# Designing an antibody against a BACON domain-containing protein

The target is a BACON domain-containing protein from Sphingobacteriaceae, possibly just one domain of it. The site spans a face of beta strands and a helical segment near the N terminus.

Target sequence: MKKVTRWMALSLAVALIVSVSSCKKDKDSPNGTHKIVYKAEISGGGQISTAIFTNAQGDQTTQTDVNTTTWTSAELTIPESVQVIGFGCSGSGATASSTLKIQIYVDGNLVKENTGTGTILTASTTYSF

Starting antibody Fv: VH: EVQLVESGGGLVQPGGSLRLSCAASGFTNSTYPMSWVRQAPGKGLEWVSVINEDGSIYYADSVKGRFTISRHNSKNTLYLQMNSLRAEDTAVYYCARRRGFYDVWGQGTTVTVSS VL: DIVMTQSPSFLSASVGDRVTITCRASQGIMFDVAWYQQKPGKAPKLLIYAAIFLASGVPSRFSGSGSGTEFTLTISSLQPEDFATYYCQQIYDEDKATFGQGTKLEIK

The predicted pose of the binder on its target:
Amino acid sequence: MKKVTRWMALSLAVALIVSVSSCKKDKDSPNGTHKIVYKAEISGGGQISTAIFTNAQGDQTTQTDVNTTTWTSAELTIPESVQVIGFGCSGSGATASSTLKIQIYVDGNLVKENTGTGTILTASTTYSF
Amino acid sequence: EVQLVESGGGLVQPGGSLRLSCAASGFTNSTYPMSWVRQAPGKGLEWVSVINEDGSIYYADSVKGRFTISRHNSKNTLYLQMNSLRAEDTAVYYCARRRGFYDVWGQGTTVTVSS
Amino acid sequence: DIVMTQSPSFLSASVGDRVTITCRASQGIMFDVAWYQQKPGKAPKLLIYAAIFLASGVPSRFSGSGSGTEFTLTISSLQPEDFATYYCQQIYDEDKATFGQGTKLEIK
């Protein structure tokens, strides 16, 4: 029995939290936070179905029904108390040569990248500050 | 503080029965899947049984027909009734809460099945 | 039932070493893996959930990776308190959530 329902029940609560980002903070003082963007792209045909990632609270967010060849998270403001962040995607490739690339950007810099290949696409990575 | 405390372990002869209890505090046990996991001396963890929030129940094949999981909602307590005990049931028995994954464990109660 | 196979069963390493423990699932299970640490006489403690996410209060030297059928737990710089047995568990079949056989980590 295929099952992702229970930990997906944690999804969607985060969308509201992410939209309340601290844009009013002192812009000369990046201390105490990091700006994170997660990106995914399929090459060679296919669709991304699910993204899992560390949210602004340091918890997991799951986003389902993505149904695109590219996906980019909102910019997340993550406090320095979060020591490790993670990102994973799953989806389907049109061919055995289809490729899923995932990336983590921290404060505008690419810090992690990973790939998966095939008709069943998965990739994941983590970054430690 | 979220906590699970097991009790009811002891020494029992083969063929005997025991009832284990797991008292939950700091959360309502009926809103989460609750499981029993056991560990024989010097061995690894073995999943035994789950009771889900909707009341559905599942058992490992090694205990099916002999063990019964249940809970009492007003007492916030999980139970494991163990019948027809065998030497291979000798283990520490943990209860655990699943919130996605097993995030809270009790300290365990020891069951020894010996002549 | 989904079988989780850990390797190695036993590992001896020095403080400061990088250690890696692997777990293989008998079928694809996406990200539905947890890792637990158990010290002698204590209950298991959740370290990693959903294959890659660090549980609250767990030091950042612990990390998880993998998806599908192959999963790893890594300790980047082994500390004396990391002397324990480590278990992977699949939650893909929540109603028969089986464990790997464990990896005992000893410090030289």
């Amino acid at each position: 029995m295929k099952k992702v329902t229970r930990w997906m029940a944690l999804s969607l609560a985060v969308a509201l939290i992410v939209s309340v980002s601290s844009c009013k903070k002192d812009k000369d003082s990046p201390n105490g936070t990091h700006k994170i963007v997660y990106k995914a792209e399929i090459s060679g045909g296919g669709q991304i179905s699910t993204a899992i990632f560390t949210n602004a609270q340091g918890d997991q967010t799951t986003q389902t029904d993505v149904n695109t060849t590219t996906w980019t998270s909102a910019e997340l403001t993550i406090p320095e108390s979060v020591q490790v962040i993670g990102f994973g995607c799953s989806g389907s490739g049109a061919t055995a040569s289809s490729t899923l690339k995932i990336q983590i950007y921290v404060d505008g810099n690419l810090v992690k990248e990973n790939t998966g290949t095939g008709t069943i696409l998965t990739a994941s990575t983590t970054y430690s500050f | 503080e979220v906590q699970l405390v097991e009790s009811g372990g002891g020494l029992v002869q083969p063929g005997g029965s025991l009832r284990l209890s797991c008292a939950a505090s700091g959360f309502t046990n009926s809103t989460y899947p609750m499981s029993w996991v056991r560990q024989a001396p010097g061995k690894g963890l073995e999943w035994v049984s789950v009771i889900n929030e909707d009341g559905s129940i599942y058992y490992a094949d090694s205990v099916k027909g002999r063990f019964t999981i249940s809970r009492h909602n007003s007492k916030n307590t999980l139970y494991l009734q163990m019948n027809s005990l065998r030497a291979e049931d000798t283990a520490v028995y943990y209860c655990a809460r699943r919130r996605g994954f097993y995030d809270v464990w009790g300290q365990g109660t020891t069951v020894t099945v010996s002549s | 039932d989904i079988v989780m196979t850990q390797s190695p069963s036993f590992l001896s390493a020095s403080v400061g070493d990088r250690v890696t423990i692997t777990c293989r699932a008998s079928q694809g299970i996406m990200f539905d893996v947890a890792w637990y640490q158990q010290k002698p006489g204590k209950a298991p403690k959740l370290l990693i959930y959903a294959a890659i996410f660090l549980a609250s209060g767990v030091p950042s030297r612990f990390s998880g990776s993998g998806s599908g059928t192959e999963f790893t737990l890594t300790i980047s710089s082994l500390q004396p308190e990391d002397f324990a047995t480590y278990y992977c568990q699949q939650i893909y079949d929540e109603d028969k959530a089986t464990f790997g056989q464990g990896t005992k980590l000893e410090i030289k």

All structures and binding effects here are computed, and only experiments could confirm them. Numbering is sequential along each chain. Each design modifies the incumbent, the best design so far.

## The light-chain loops and the strand face

Problem: Light-chain Phe31 rests on target Ile52, Gly88 and Cys89, while light-chain Leu54 grazes target Val84. What do light-chain F31Q and L54S do?

Solution: The design is far less likely to bind than the start, by the model. No reliable pose emerges. Losing an aromatic ring from a nonpolar patch may hurt, though neither substitution is tested alone.

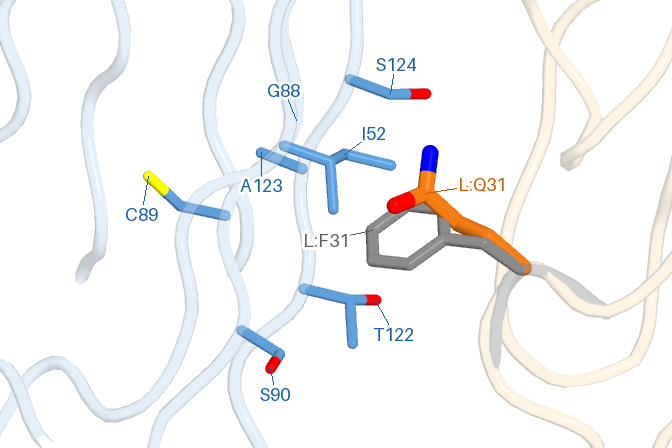
Light-chain F31Q, overlaid on the earlier pose near target Ile52, Gly88 and Cys89, with the old side chain gray, the new orange and target residues blue. These views use one predicted model apiece and draw its polar contacts as dashes; the text goes by what most predictions agree on, which may be fewer bonds.

Problem: Light-chain Ala50 brushes target Ile52 and Gln60, light-chain Ile52 meets target Gly86, Phe87 and Ser124, and light-chain Phe53 covers target Ile52 through Thr54, Gln60 and Gly86. How do light-chain A50P, I52V and F53L fare?

Solution: They underperform badly in silico. The complex cannot be placed with confidence. Smaller side chains may cover the strands poorly, and proline may distort the loop.

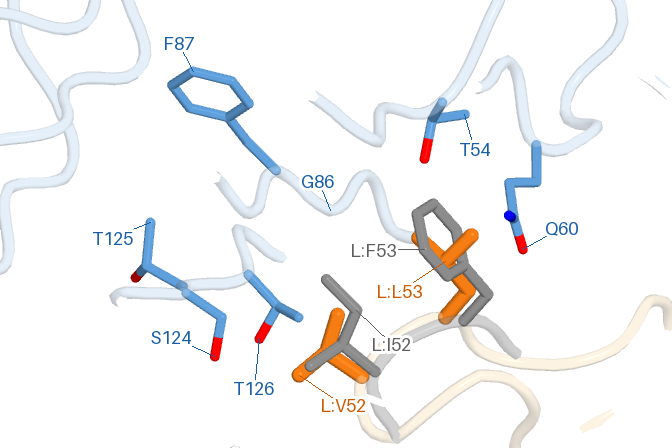
Light-chain F53L and I52V, overlaid on the earlier pose near target Gln60, Gly86 and Phe87.

Problem: Heavy-chain Glu53 has no consistent target contact, and light-chain Asp32 lies against target Trp7. What follows from heavy-chain E53T with light-chain D32W?

Solution: Binding is much less likely, by the model, so the start remains the incumbent. Without a trustworthy pose, contacts cannot explain the result.

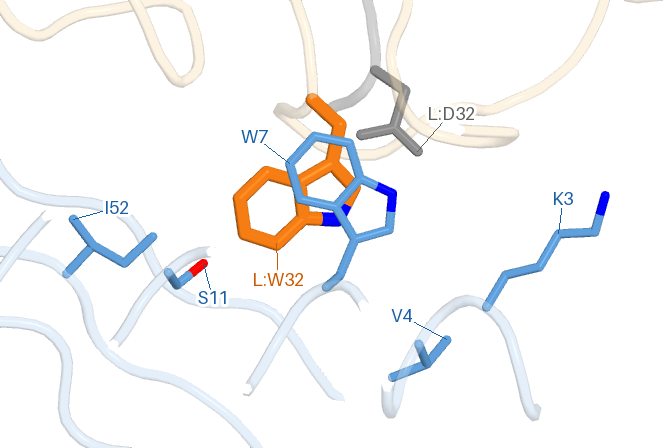
Light-chain D32W near target Val4, Trp7 and Ile52.

## The loops around the N-terminal helix

Problem: Heavy-chain Arg98 and Phe101 have no lasting contacts, and light-chain Glu94 skims target Lys3 and Arg6. What happens with heavy-chain R98E and F101G plus light-chain E94D?

Solution: This design outperforms the start in silico and becomes the incumbent. Heavy-chain Glu98 forms a salt bridge with target Arg6, while heavy-chain Gly101 stays unengaged. Light-chain Asp94 meets target Lys2, and light-chain Phe31 adds target Ser90. Reversing a positive charge beside this basic segment plausibly helps, but the three substitutions share the credit.

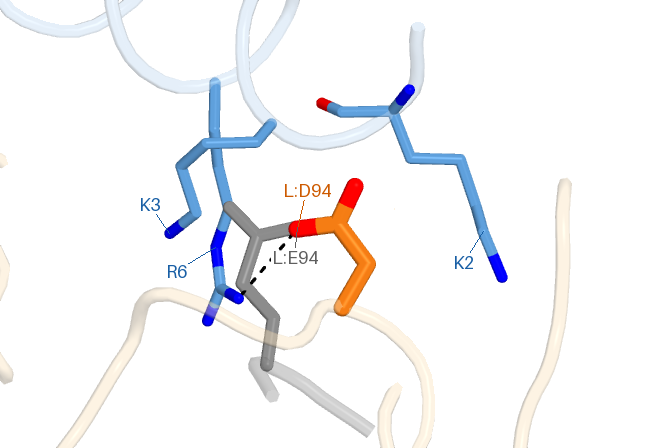
Light-chain E94D near target Lys2, Lys3 and Arg6.

Problem: Heavy-chain Tyr58 lacks a regular target partner, light-chain Tyr49 touches target Leu10 and Gln60, and light-chain Asp94 touches target Lys2. What about heavy-chain Y58R with light-chain Y49P and D94N?

Solution: The design underperforms by a wide margin in silico and is dropped. Its pose is uncertain. A framework proline could disturb the neighboring loop, and the added positive character may suit the basic segment poorly.

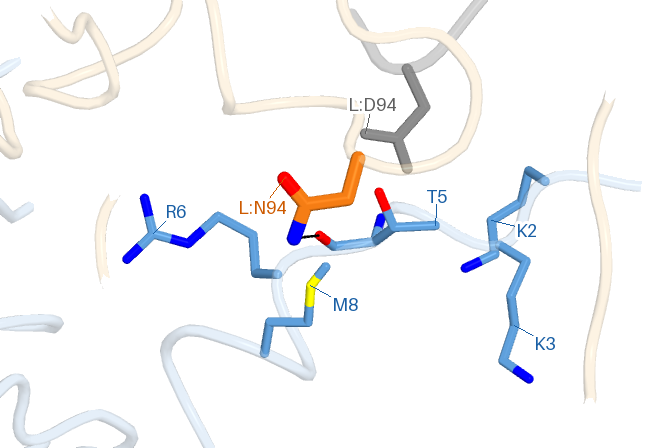
Light-chain D94N near target Lys2, Lys3 and Arg6.

Problem: Heavy-chain Gly100 only grazes target Leu10, as light-chain Met30 does target Lys3 and Ser90. What comes of heavy-chain G100R and light-chain M30D?

Solution: The design is more likely to bind, by the model, and both substitutions carry forward. Heavy-chain Arg100 lies against target Trp7 and Gln60, pairs with Asp59 and hydrogen-bonds to the Gln60 backbone. Light-chain Asp30 makes only glancing contacts, while light-chain Ile91, Tyr92 and Asp94 gain target Trp7, Lys2 and Lys3, respectively. Arginine's length and charged tip seem suited to spanning helix and strand, although its effect is not isolated.

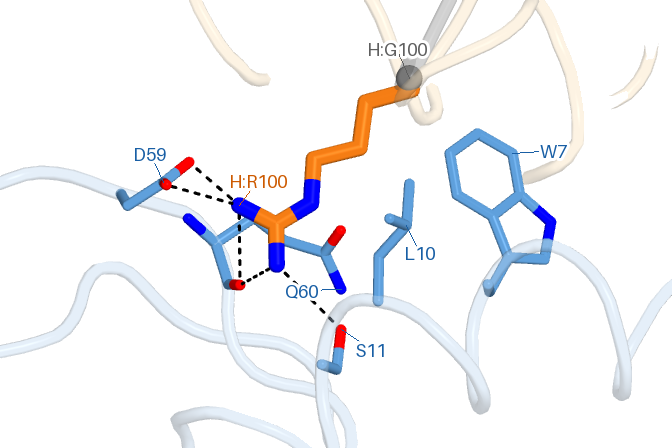
Heavy-chain G100R near target Trp7, Asp59 and Gln60.

Problem: Heavy-chain Glu98 pairs with target Arg6, and heavy-chain Arg100 engages target Trp7, Asp59 and Gln60. How do heavy-chain E98D and R100Y compare?

Solution: They greatly underperform in silico, and the incumbent stays. Heavy-chain Asp98 loses steady contact, and Tyr100 keeps only target Trp7. A hydrogen bond from heavy-chain Asn52 to target Arg6 also disappears. Aspartate is probably too short, and tyrosine cannot supply a salt bridge.

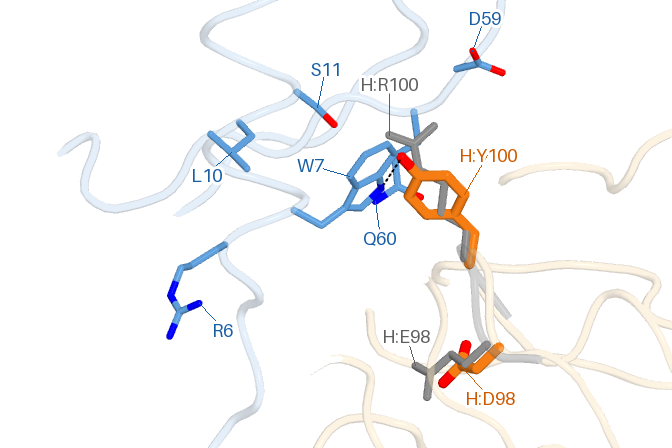
Heavy-chain R100Y and E98D near target Arg6, Trp7 and Asp59.

## Where helix and strands meet

Problem: Heavy-chain Tyr32 makes no stable contact, and light-chain Ala50 now sits against target Trp7. What do heavy-chain Y32I and light-chain A50F bring?

Solution: The pair outperforms in silico, giving a new incumbent. Light-chain Phe50 reaches target Val4 and Gln60, perhaps filling space between helix and strand. Heavy-chain Ile32 stays unengaged, though it could contribute indirectly. Elsewhere, heavy-chain Glu98 shifts from target Arg6 to Lys3, and light-chain Asp32 leaves target Trp7.

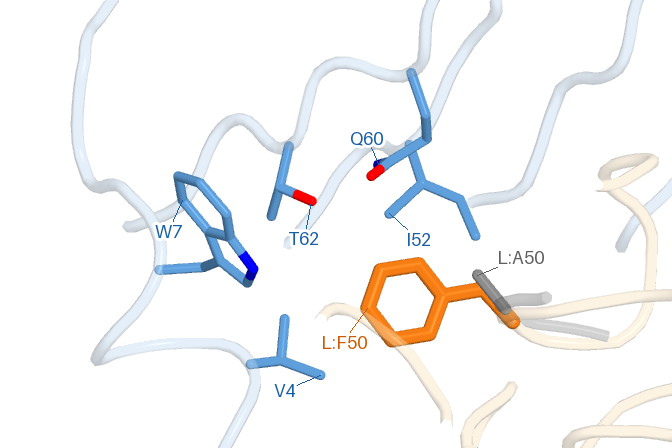
Light-chain A50F near target Val4, Trp7 and Gln60.

Problem: Light-chain Val33 has no persistent target contact, and light-chain Tyr49 leans on target Gln60. What is the effect of light-chain V33L and Y49W?

Solution: By the model, the design is far less likely to bind, and it is discarded. Light-chain Trp49 retains target Gln60, and light-chain Leu33 gains nothing. Light-chain Phe31 trades target Ile52 and Ser90 for Ala123, while light-chain Phe50 trades target Gln60 for Ile52. The added bulk may displace these rings.

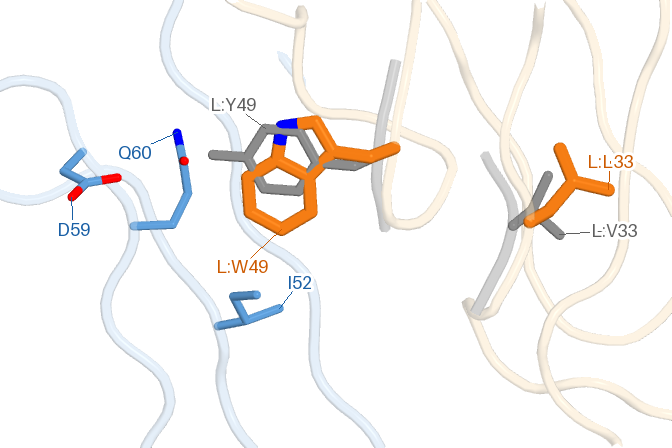
Light-chain Y49W and V33L with target Ile52, Asp59 and Gln60.

Problem: Heavy-chain Arg99 and Arg100 both touch target Trp7, and the latter also bonds with target Asp59 and Gln60. Where do heavy-chain R99K and R100Y lead?

Solution: The design underperforms severely in silico, leaving the incumbent in place. Heavy-chain Lys99 holds no steady contact, and Tyr100 merely brushes target Gln60. Both designs containing R100Y lose the bridge to target Asp59, suggesting that it matters, though each carries another substitution.

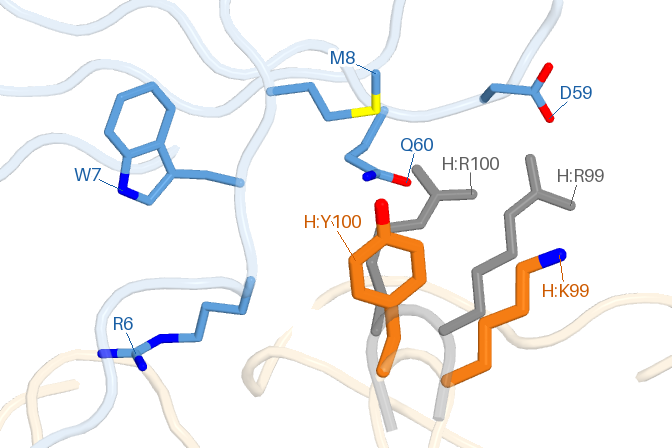
Heavy-chain R100Y and R99K near target Trp7, Asp59 and Gln60.

## The light chain from the target's N terminus to its strands

Problem: Light-chain Asp32 now forms a salt bridge with target Lys2. Light-chain Tyr49 and Phe50 touch target Gln60, with Phe50 also reaching target Val4. How do light-chain D32W, Y49W and F50A perform?

Solution: They underperform in silico and are not kept. Light-chain Trp32 meets target Val4 and Ile52, light-chain Trp49 meets target Ile52 and Gln60, and light-chain Ala50 hardly engages. The new packing apparently does not repay the lost phenylalanine and the broken salt bridges to target Lys2 and Lys3.

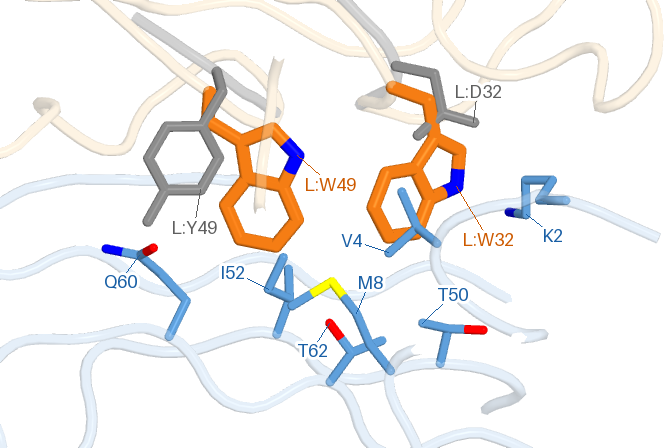
Light-chain Y49W and D32W near target Val4, Ile52 and Gln60.

Problem: Light-chain Asp32 pairs with target Lys2, while light-chain Asp94 engages target Met1, Lys3 and Arg6. What if light-chain D32E and D94E lengthen both acids?

Solution: The design is about as likely to bind, by the model, and the incumbent stands. Light-chain Glu32 lies along target Lys2 through Val4, hydrogen-bonding to the Lys3 and Val4 backbone. Light-chain Glu94 keeps only target Met1. The new contacts may offset the lost salt bridges.

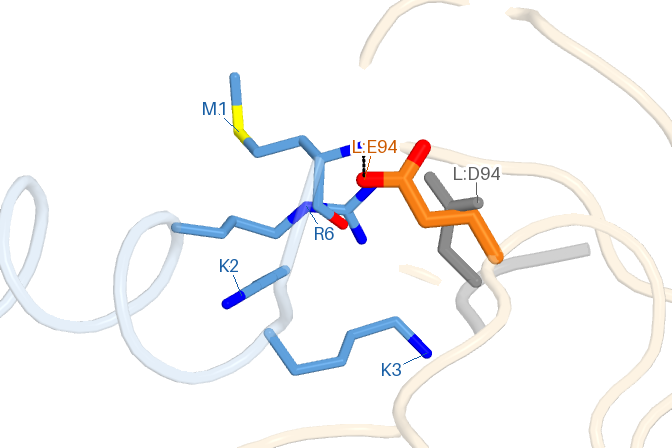
Light-chain D94E near target Met1, Lys3 and Arg6.

Problem: Light-chain Asp32 pairs with target Lys2, light-chain Val33 is unengaged, and light-chain Phe50 spans target Val4 and Gln60. What results from light-chain D32W, V33L and F50A?

Solution: Binding is less likely, by the model, so the design is set aside. Light-chain Trp32 touches target Val4 and Trp7, light-chain Ala50 touches target Trp7, and light-chain Leu33 adds no contact. Again, tryptophan seems an inadequate replacement for the acid and the phenylalanine together.

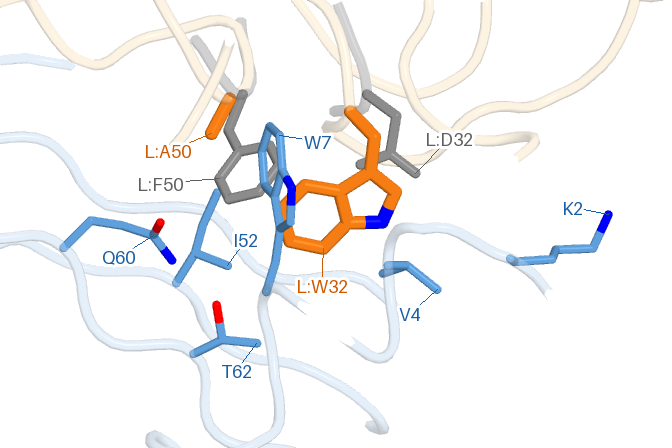
Light-chain F50A and D32W near target Val4, Trp7 and Gln60.

Problem: Light-chain Phe31 covers target Ile52, Gly88 through Ser90, and Ser124. Light-chain Ile52 covers target Gly86, Phe87, Ser124 and Thr126, and light-chain Asp93 skims target Met1 and Lys3. What do light-chain F31L, I52S and D93L change?

Solution: The design underperforms the incumbent in silico. The pose shifts: light-chain Leu31 loses target Ile52 and Ser90 but gains Thr122 and Ala123, light-chain Ser52 hydrogen-bonds to target Ser124 and Thr125, and light-chain Leu93 meets target Lys2. Light-chain Asp30 and Gly66 lose their bonds to target Lys2 and Ser124, respectively. New polar contacts apparently cannot replace these bonds and the original nonpolar cover.

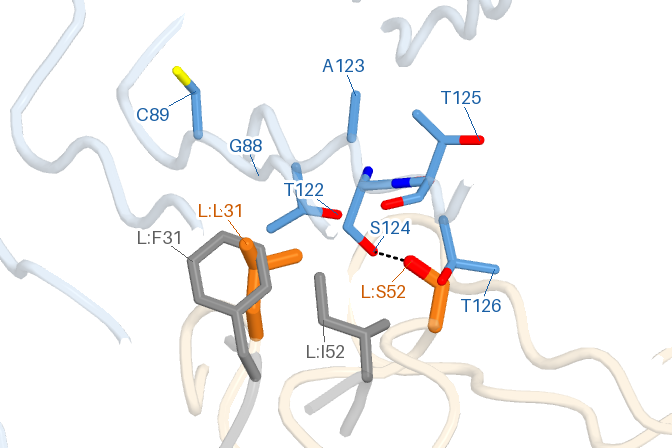
Light-chain F31L and I52S near target Gly88, Cys89 and Ser124.

## The whole interface

The best design carries heavy-chain Y32I, R98E, G100R and F101G with light-chain M30D, A50F and E94D. By the model, it is far more likely to bind than the start, and its interface is confidently predicted.

Final sequence: VH: EVQLVESGGGLVQPGGSLRLSCAASGFTNSTIPMSWVRQAPGKGLEWVSVINEDGSIYYADSVKGRFTISRHNSKNTLYLQMNSLRAEDTAVYYCARERRGYDVWGQGTTVTVSS VL: DIVMTQSPSFLSASVGDRVTITCRASQGIDFDVAWYQQKPGKAPKLLIYFAIFLASGVPSRFSGSGSGTEFTLTISSLQPEDFATYYCQQIYDDDKATFGQGTKLEIK

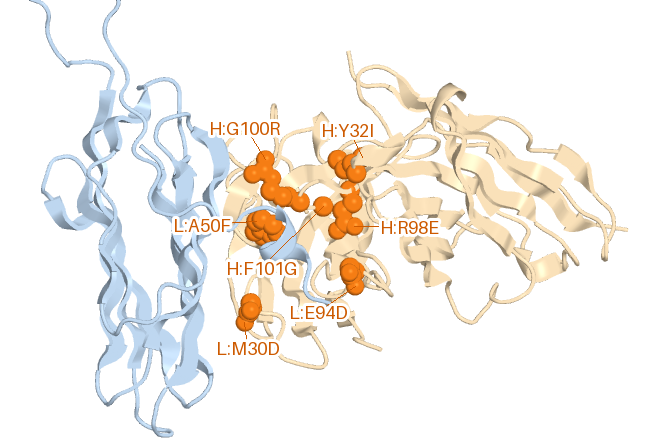
The final complex, with the target pale blue, the binder pale orange and side chains that differ from the start as orange spheres.

On the strand face, the predictions favor substantial nonpolar side chains: light-chain Phe31, Ile52 and Phe53. Where helix meets strand, they favor light-chain Tyr49 and Phe50, with heavy-chain Arg99 and Arg100 against target Trp7 and the latter arginine reaching target Asp59 and Gln60. Around target Lys2, Lys3 and Arg6, they favor acids: heavy-chain Glu53 and Glu98, and light-chain Asp30, Asp32 and Asp94, with glutamate tolerated at the last two together.

The predictions disfavor shrinking the side chains that cover the strands, proline at light-chain 49 or 50, tryptophan at light-chain 32 or 49, and tyrosine at heavy-chain 100. Because every design combines substitutions, each single-position preference remains an inference.